# Replacements in a minibinder against SdhE

The target is the FAD assembly factor SdhE from Thiohalophilus.

Target sequence: MTMLTDSTPEQSRIYWQCRRGMLELDLMLQPFVENHFTRLTQQQRDALATLLTYPDQQLLDYLLGYGVPHDKDVADVAEQIRNAAGT

Starting binder sequence: MSEKEKRSSIKIIKIILKNIKKLLKSPNKGSKKTKRKIRKLYRMAKKYIKRLAKSKKAKKEAKRYKRKLKKLMN

Co-folded model of the target and the binder:
């Protein structure tokens, strides 16, 4: 069960974008949105949306700590996801 | 295999093992859907562990993860 029925439209849209079909990404992204999205600022949520536009392999590299996104806010969100996954 | 690839494999293995453990503790562990998900994660973990084991520097660590995976699935 991925979400409770009370998610906002914004959270639901972001959660849909976290369904990449690449298991490595889904294991990191989906729990992060389920557990942390409501505590993010709007600036952090916008950065998350930007991060999710990257191709799957590039996104995985950022989430595993290889390479740093140019945008500071995007880099910070990638680090938060990495830390939440326990890597 | 590069150092980045070895470290990536280790991180992915840890994430997979954490998720298998979580599913095995869930009340839904006996369902067909959950068993399919565990089987998919198991195959994925084996793939990464096998790749890691080909590296001389990482062979000992790969054996440790292989034992952890075997113990977890018992």
């Amino acid at each position: 069960m991925t979400m409770l029925t009370d998610s906002t439209p914004e959270q639901s849209r972001i959660y849909w974008q976290c369904r990449r079909g690449m298991l490595e990404l889904d294991l990191m992204l989906q729990p992060f949105v389920e557990n942390h999205f409501t505590r993010l600022t709007q600036q952090q949520r916008d950065a998350l949306a930007t991060l999710l536009t990257y191709p799957d392999q590039q996104l995985l590299d950022y989430l595993l700590g290889y390479g740093v996104p140019h945008d500071k806010d995007v880099a910070d969100v990638a680090e938060q996801i990495r830390n939440a996954a326990g890597t | 295999m590069s150092e980045k690839e070895k470290r990536s494999s280790i991180k992915i293995i840890k994430i997979i093992l954490k998720n298998i453990k979580k599913l095995l503790k869930s009340p839904n562990k006996g369902s067909k859907k959950t068993k399919r998900k565990i089987r998919k994660l198991y195959r994925m973990a084996k793939k990464y562990i096998k790749r890691l084991a080909k590296s001389k520097k990482a062979k000992k660590e790969a054996k440790r993860y292989k034992r952890k995976l075997k113990k977890l699935m018992n």

All structures and outcomes here come from computational prediction, and none has been confirmed by experiment.

1. Problem: With the starting binder as the baseline, what follows from Lys11 to Tyr and Ile12 to Leu? Solution: The candidate ranks about the same, so neither replacement is kept. Tyr11 trades lysine's hydrogen bond to the target's Leu64 backbone for one to the Arg82 backbone, and spreads across target Met28, Leu64, Arg82, Ala85 and Gly86. Losses may offset this: position 12 leaves target Glu24, and binder Lys4 loses its salt bridge to target Asp61.

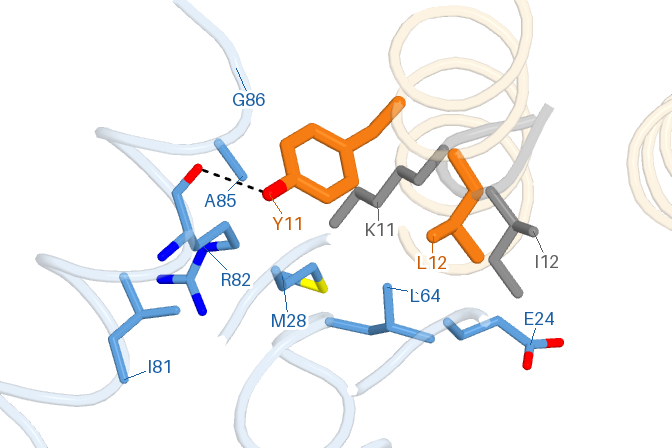
Lys11 to Tyr and Ile12 to Leu, with old side chains gray, new ones orange and target residues, including Glu24, Leu64 and Arg82, blue. Only one of the repeated predictions is pictured each time, with dashes for its possible hydrogen bonds; a bond that most other predictions lack is treated as absent in the text.

2. Problem: How does the binder fare with Lys11 to Glu and Met44 to Leu? Solution: It ranks better and becomes the baseline. Glu11 only grazes the target, giving up the hydrogen bond to its Leu64, while Leu44 rests against target Leu23 and Glu24 as methionine does. The contacts do not explain the gain, and neither replacement can be credited alone.

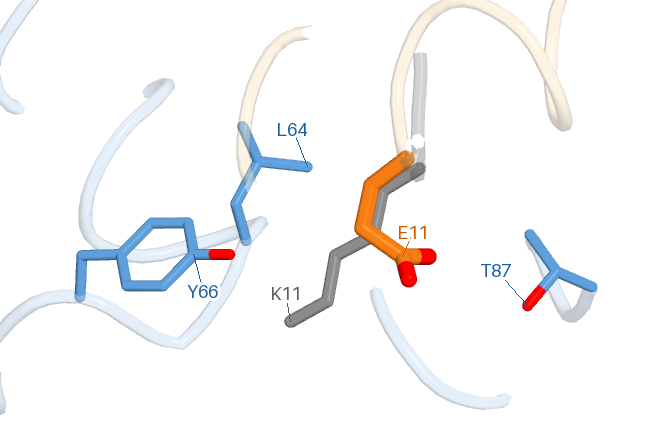
Lys11 to Glu beside target Leu64, Tyr66 and Thr87.

3. Problem: What do Ser8 to Val and Ile12 to Leu, both in the binder's first helix, do? Solution: The modelled interface improves, and both are carried forward. Where serine only brushes target Leu64 and Tyr66, valine sits against them, plausibly because a nonpolar side chain suits that hydrophobic surface. Leu12 retains isoleucine's contacts with target Glu24 and Leu64, and binder Lys18 gains a hydrogen bond to the target's Thr87 backbone.

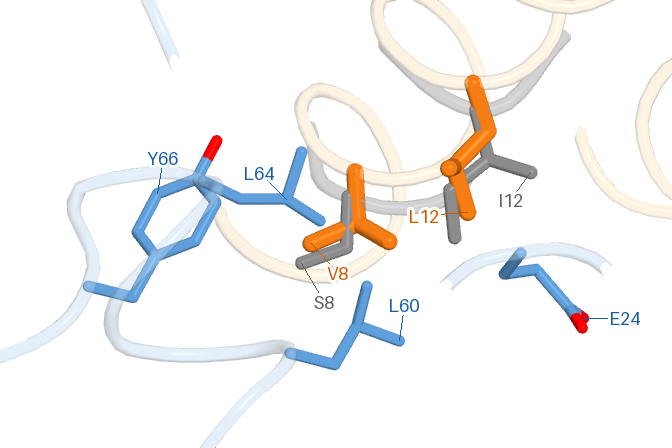
Ser8 to Val and Ile12 to Leu near target Glu24, Leu64 and Tyr66.

4. Problem: Where do Asn19 to His and Leu44 to Ala leave the binder? Solution: It ranks far worse. His19 stays against target Leu27 and adds a hydrogen bond to its backbone, but Ala44 hardly reaches target Leu23 and loses Glu24. The missing bulk at 44 is a likely cause, though this pair cannot establish it.

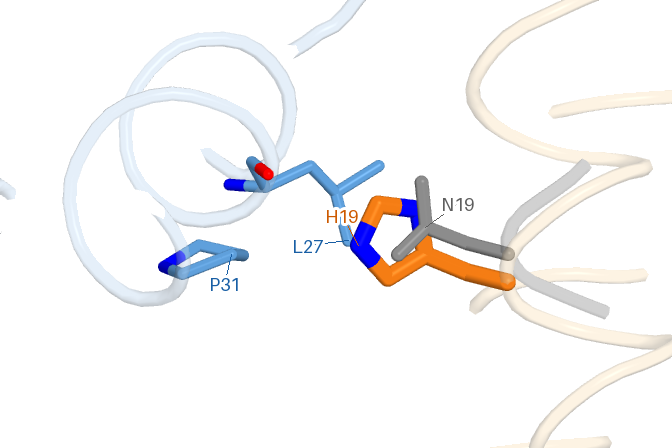
Asn19 to His beside target Leu27 and Pro31.

5. Problem: What happens with Arg7 to Lys and Tyr48 to Ala? Solution: The candidate is a far poorer predicted binder. In the baseline, binder Arg7 leans on target Tyr66, and binder Tyr48 both touches and hydrogen-bonds to target Glu24. Alanine offers neither ring nor hydroxyl, which may matter, but the candidate cannot be placed reliably, so its contacts are unknown.

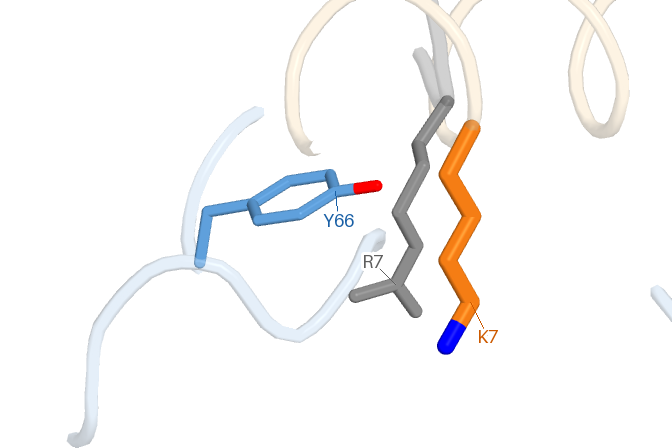
Arg7 to Lys near target Tyr66, overlaid on the baseline pose.

6. Problem: How does Ile16 to Tyr with Leu44 to Thr compare? Solution: The pair is predicted to be severely damaging, and no dependable binding arrangement emerges. Baseline Ile16 skims target Leu27, while Leu44 covers target Leu23 and Glu24. A bulky ring could crowd the first site, or a small polar side chain could underfill the second.

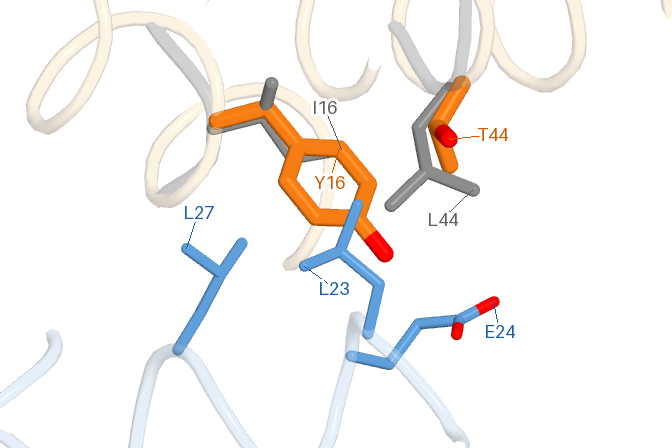
Ile16 to Tyr and Leu44 to Thr, overlaid on the baseline pose by target Leu23, Glu24 and Leu27.

7. Problem: What is the effect of Leu12 to Arg and Leu44 to Lys? Solution: This candidate ranks far worse. Both leucines touch target Glu24, so positive charges might seem complementary, yet the binder's placement becomes uncertain. The leucines also meet target Leu64 and Leu23, respectively, and burying charge against those is probably costly.

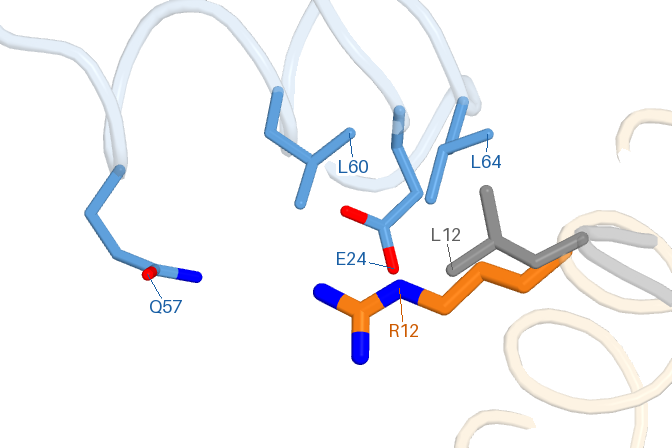
Leu12 to Arg among target Glu24, Gln57, Leu60 and Leu64.

8. Problem: How does Tyr48 to Trp, in the binder's second helix, fare alone? Solution: The modelled interface deteriorates. Tryptophan lies against target Glu24 and hydrogen-bonds to it, just as tyrosine does. The contacts offer no explanation, although the larger ring may fit less comfortably.

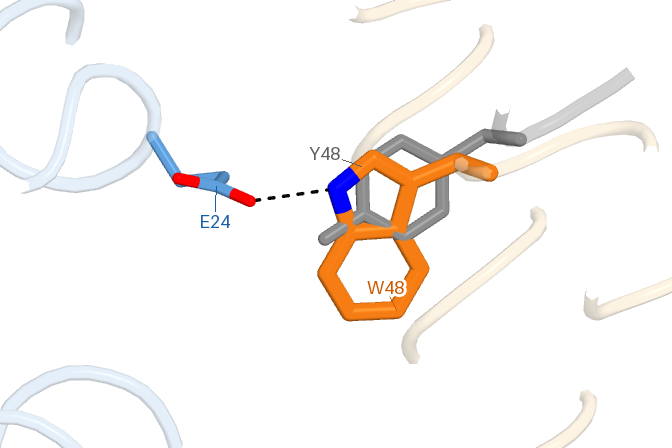
Tyr48 to Trp beside target Glu24.

9. Problem: What does Asn19 to His do by itself? Solution: It is predicted to be tolerated, with no clear gain, and the baseline stands. His19 again adds a hydrogen bond to the target's Leu27 backbone, while binder Lys18 loses its bond to target Thr87. This neutral result points to Leu44 to Ala as the harmful part of candidate 4.

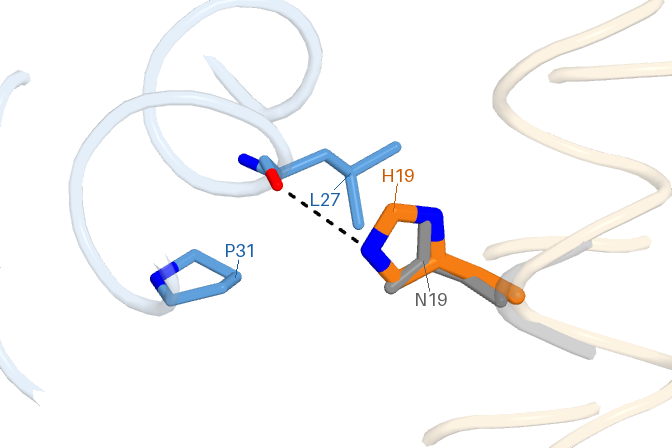
Asn19 to His with target Leu27 and Pro31.

10. Problem: What if Lys18 to Ile accompanies Tyr48 to Trp? Solution: The ranking is essentially unchanged, and neither is adopted. Ile18 exchanges lysine's hydrogen bonds to the target's Ala85 and Thr87 backbone for contact with Gly86, and Trp48 keeps its hold on target Glu24. Since Trp48 alone ranks worse, Ile18 may compensate here.

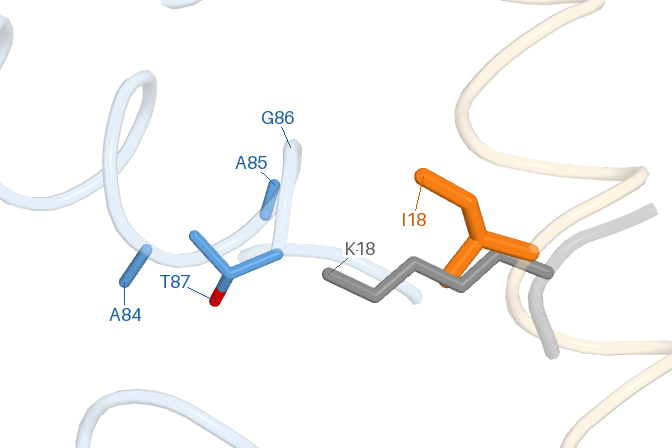
Lys18 to Ile alongside target Ala85, Gly86 and Thr87.

11. Problem: How does the binder respond to Glu11 to Tyr? Solution: It ranks far better and is the new baseline. Glutamate merely brushes target Leu64, whereas tyrosine settles among target Met28, Leu64, Arg82, Ala85 and Gly86 and hydrogen-bonds to the Arg82 backbone. The binder shifts, its Lys4 leaving target Asp61 for the Gly65 backbone. A ring with a polar tip seems well suited to covering this patch. Candidate 1 makes the same tyrosine contacts without a gain, so the benefit apparently depends on the surrounding sequence or the residue replaced.

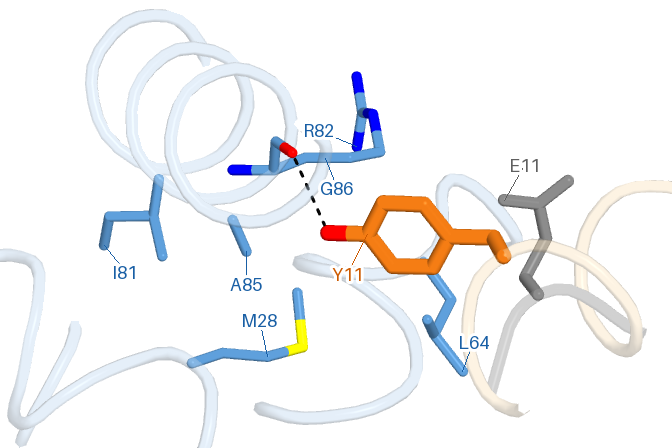
Glu11 to Tyr among target Met28, Leu64, Arg82, Ala85 and Gly86.

12. Problem: What comes of Leu12 to Tyr, one position along? Solution: The modelled interface deteriorates sharply. Tyr12 keeps leucine's contact with target Leu64, adds Met28 and Glu24, and hydrogen-bonds to the Glu24 backbone. However, binder Tyr11 no longer rests on target Arg82, and binder Lys4 loses target Gly65. The extra bulk may disturb its neighbours' fit.

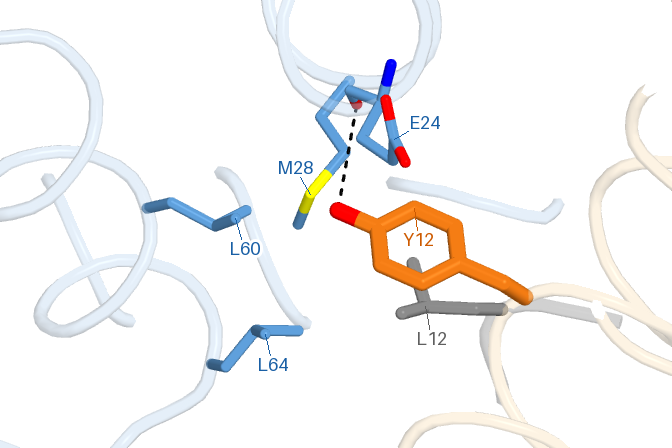
Leu12 to Tyr near target Glu24, Met28 and Leu64.

13. Problem: How do Lys33 to Leu and Leu44 to Phe affect the binder? Solution: It ranks worse. Leu33 gives up lysine's contact with target Met1, while Phe44 meets target Leu23 and Glu24 as leucine does. Either the lost contact or an oversized ring could be responsible.

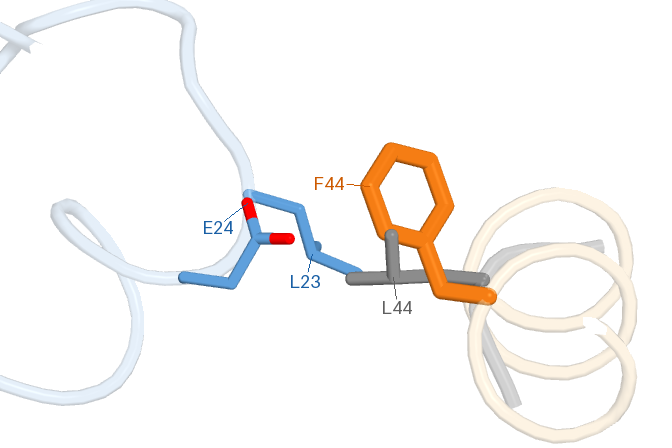
Leu44 to Phe beside target Leu23 and Glu24.

14. Problem: What results from Tyr11 to Gln? Solution: The candidate is a poorer predicted binder. Glutamine touches target Leu64 and hydrogen-bonds to its backbone, but abandons the rest of tyrosine's patch. The binder shifts and its Lys4 regains the salt bridge to target Asp61, which seemingly cannot make up for the ring.

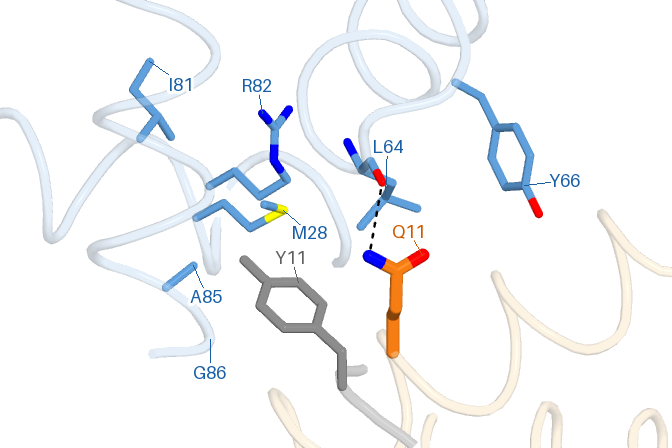
Tyr11 to Gln among target Met28, Leu64 and Arg82.

15. Problem: How does Lys37 to Gln with Leu44 to Ile rank? Solution: It ranks far worse. Binder position 37 goes from no stable contact to grazing target Leu23. Ile44 retains target Leu23 but loses Glu24, which now forms a salt bridge with binder Lys47. Branching nearer the backbone may suit position 44 poorly, though its effect is not isolated.

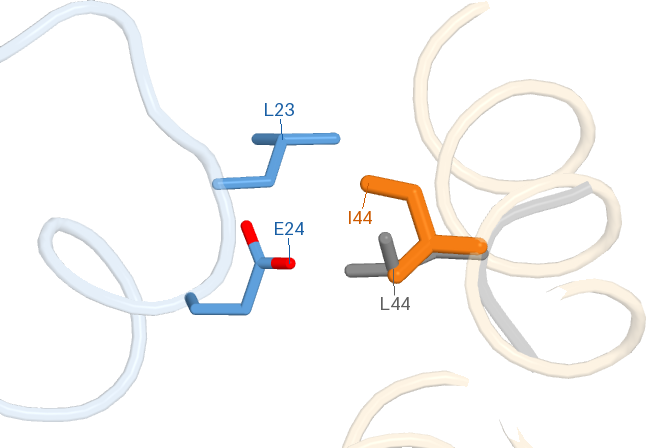
Leu44 to Ile next to target Leu23 and Glu24.

16. Problem: What do Tyr11 to Lys and Leu44 to Ala do together? Solution: They are predicted to be highly damaging. Lys11 bonds to the target's Leu64 backbone and touches its Thr87, but vacates tyrosine's patch. Ala44 loses target Glu24 and scarcely meets Leu23. Both helices thus surrender packing, a plausible reason for the large drop.

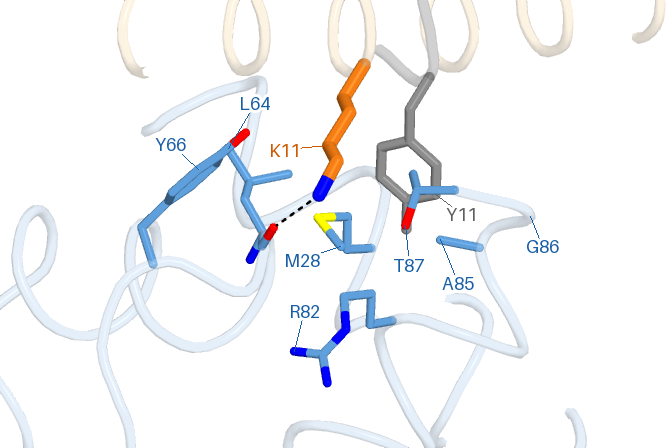
Tyr11 to Lys near target Met28, Leu64, Arg82 and Thr87.

17. Problem: What about Tyr11 to Leu with Leu41 to Ile? Solution: The modelled interface deteriorates. Of tyrosine's target partners, Leu11 keeps only Leu64. Ile41 preserves contact with target Leu23 and Leu27, although binder Ile15 moves from target Leu27 to Met28. Hydrophobicity alone seems insufficient at 11, but Ile41 may share the blame.

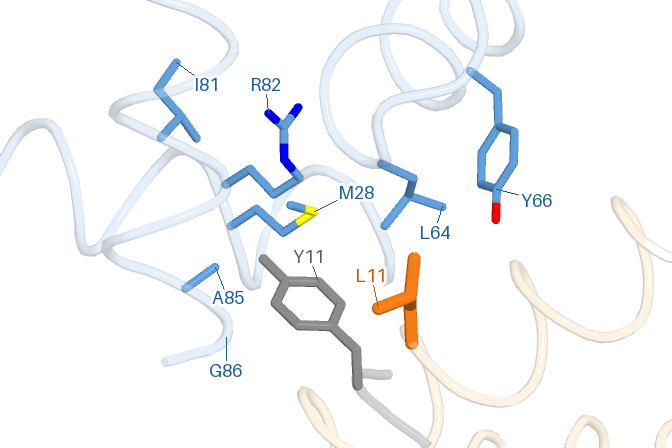
Tyr11 to Leu among target Met28, Leu64 and Arg82.

18. Problem: Where do Leu44 to Thr and Tyr48 to His place the candidate? Solution: It is a far poorer predicted binder. Thr44 still touches target Leu23, and His48 still hydrogen-bonds to target Glu24, but neither smaller side chain nestles against that glutamate any longer. This suggests that the hydrogen bond needs packing around it.

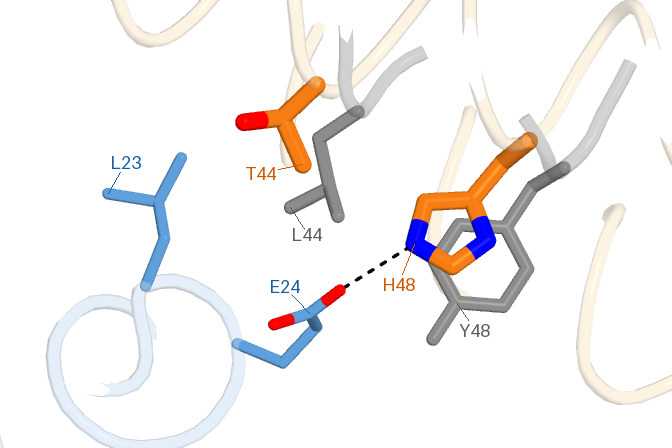
Leu44 to Thr and Tyr48 to His by target Leu23 and Glu24.

19. Problem: What is the outcome of Val8 to Leu and Lys18 to Ile? Solution: The pair ranks far worse. Leu8 keeps valine's target partners, Leu64 and Tyr66, while Ile18 forfeits the hydrogen bond to target Thr87 and binder Tyr11 loses target Gly86. Because Ile18 is tolerated in candidate 10, the longer side chain at 8 is the likelier cause, though the baselines differ.

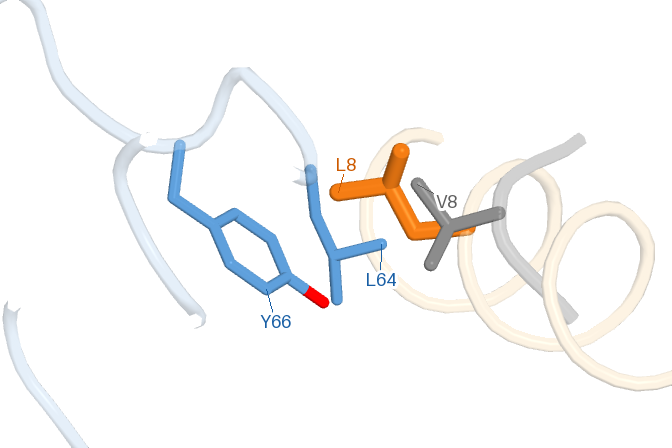
Val8 to Leu beside target Leu64 and Tyr66.

The best design overall is candidate 11, which ranks far better than the start and has a confidently predicted interface. Its net replacements are Ser8 to Val, Lys11 to Tyr, Ile12 to Leu and Met44 to Leu.

Final binder sequence: MSEKEKRVSIYLIKIILKNIKKLLKSPNKGSKKTKRKIRKLYRLAKKYIKRLAKSKKAKKEAKRYKRKLKKLMN

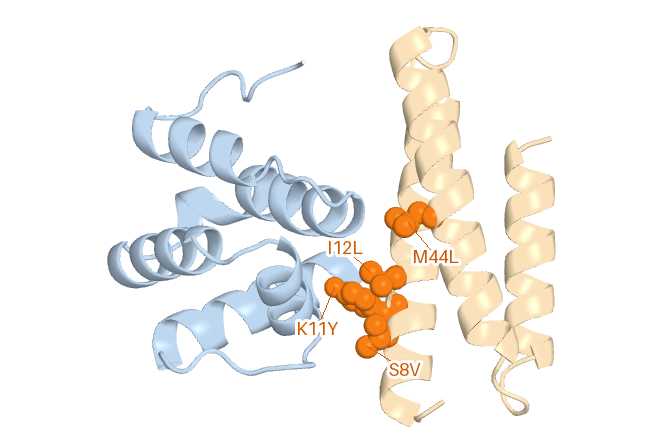
The final complex, with the target pale blue, the binder pale orange and side chains that differ from the start as orange spheres.

On the binder's first helix, the predictions favor compact nonpolar side chains around one tyrosine. Val8 meets target Leu64 and Tyr66, Leu12 meets target Leu64, and Tyr11 spans target Met28, Leu64, Ala85 and Gly86 while bonding to the Arg82 backbone. Binder Ile15 and Leu41 provide nonpolar cover for target Leu27, where position 19 accepts asparagine or histidine. On the second helix, the predictions favor Leu44 against target Leu23 and Glu24, although position 44 is never varied alone, and Tyr48 for both packing and hydrogen bonding at target Glu24.

They disfavor giving up the ring at 11, tyrosine at 12, tryptophan alone at 48 and probably extra length at 8. Combinations that shrink 44 or 48, reshape 44, or put positive charge at 12 and 44 also rank poorly. Across this surface, the predictions appear to reward close fit more than added hydrogen bonds or salt bridges.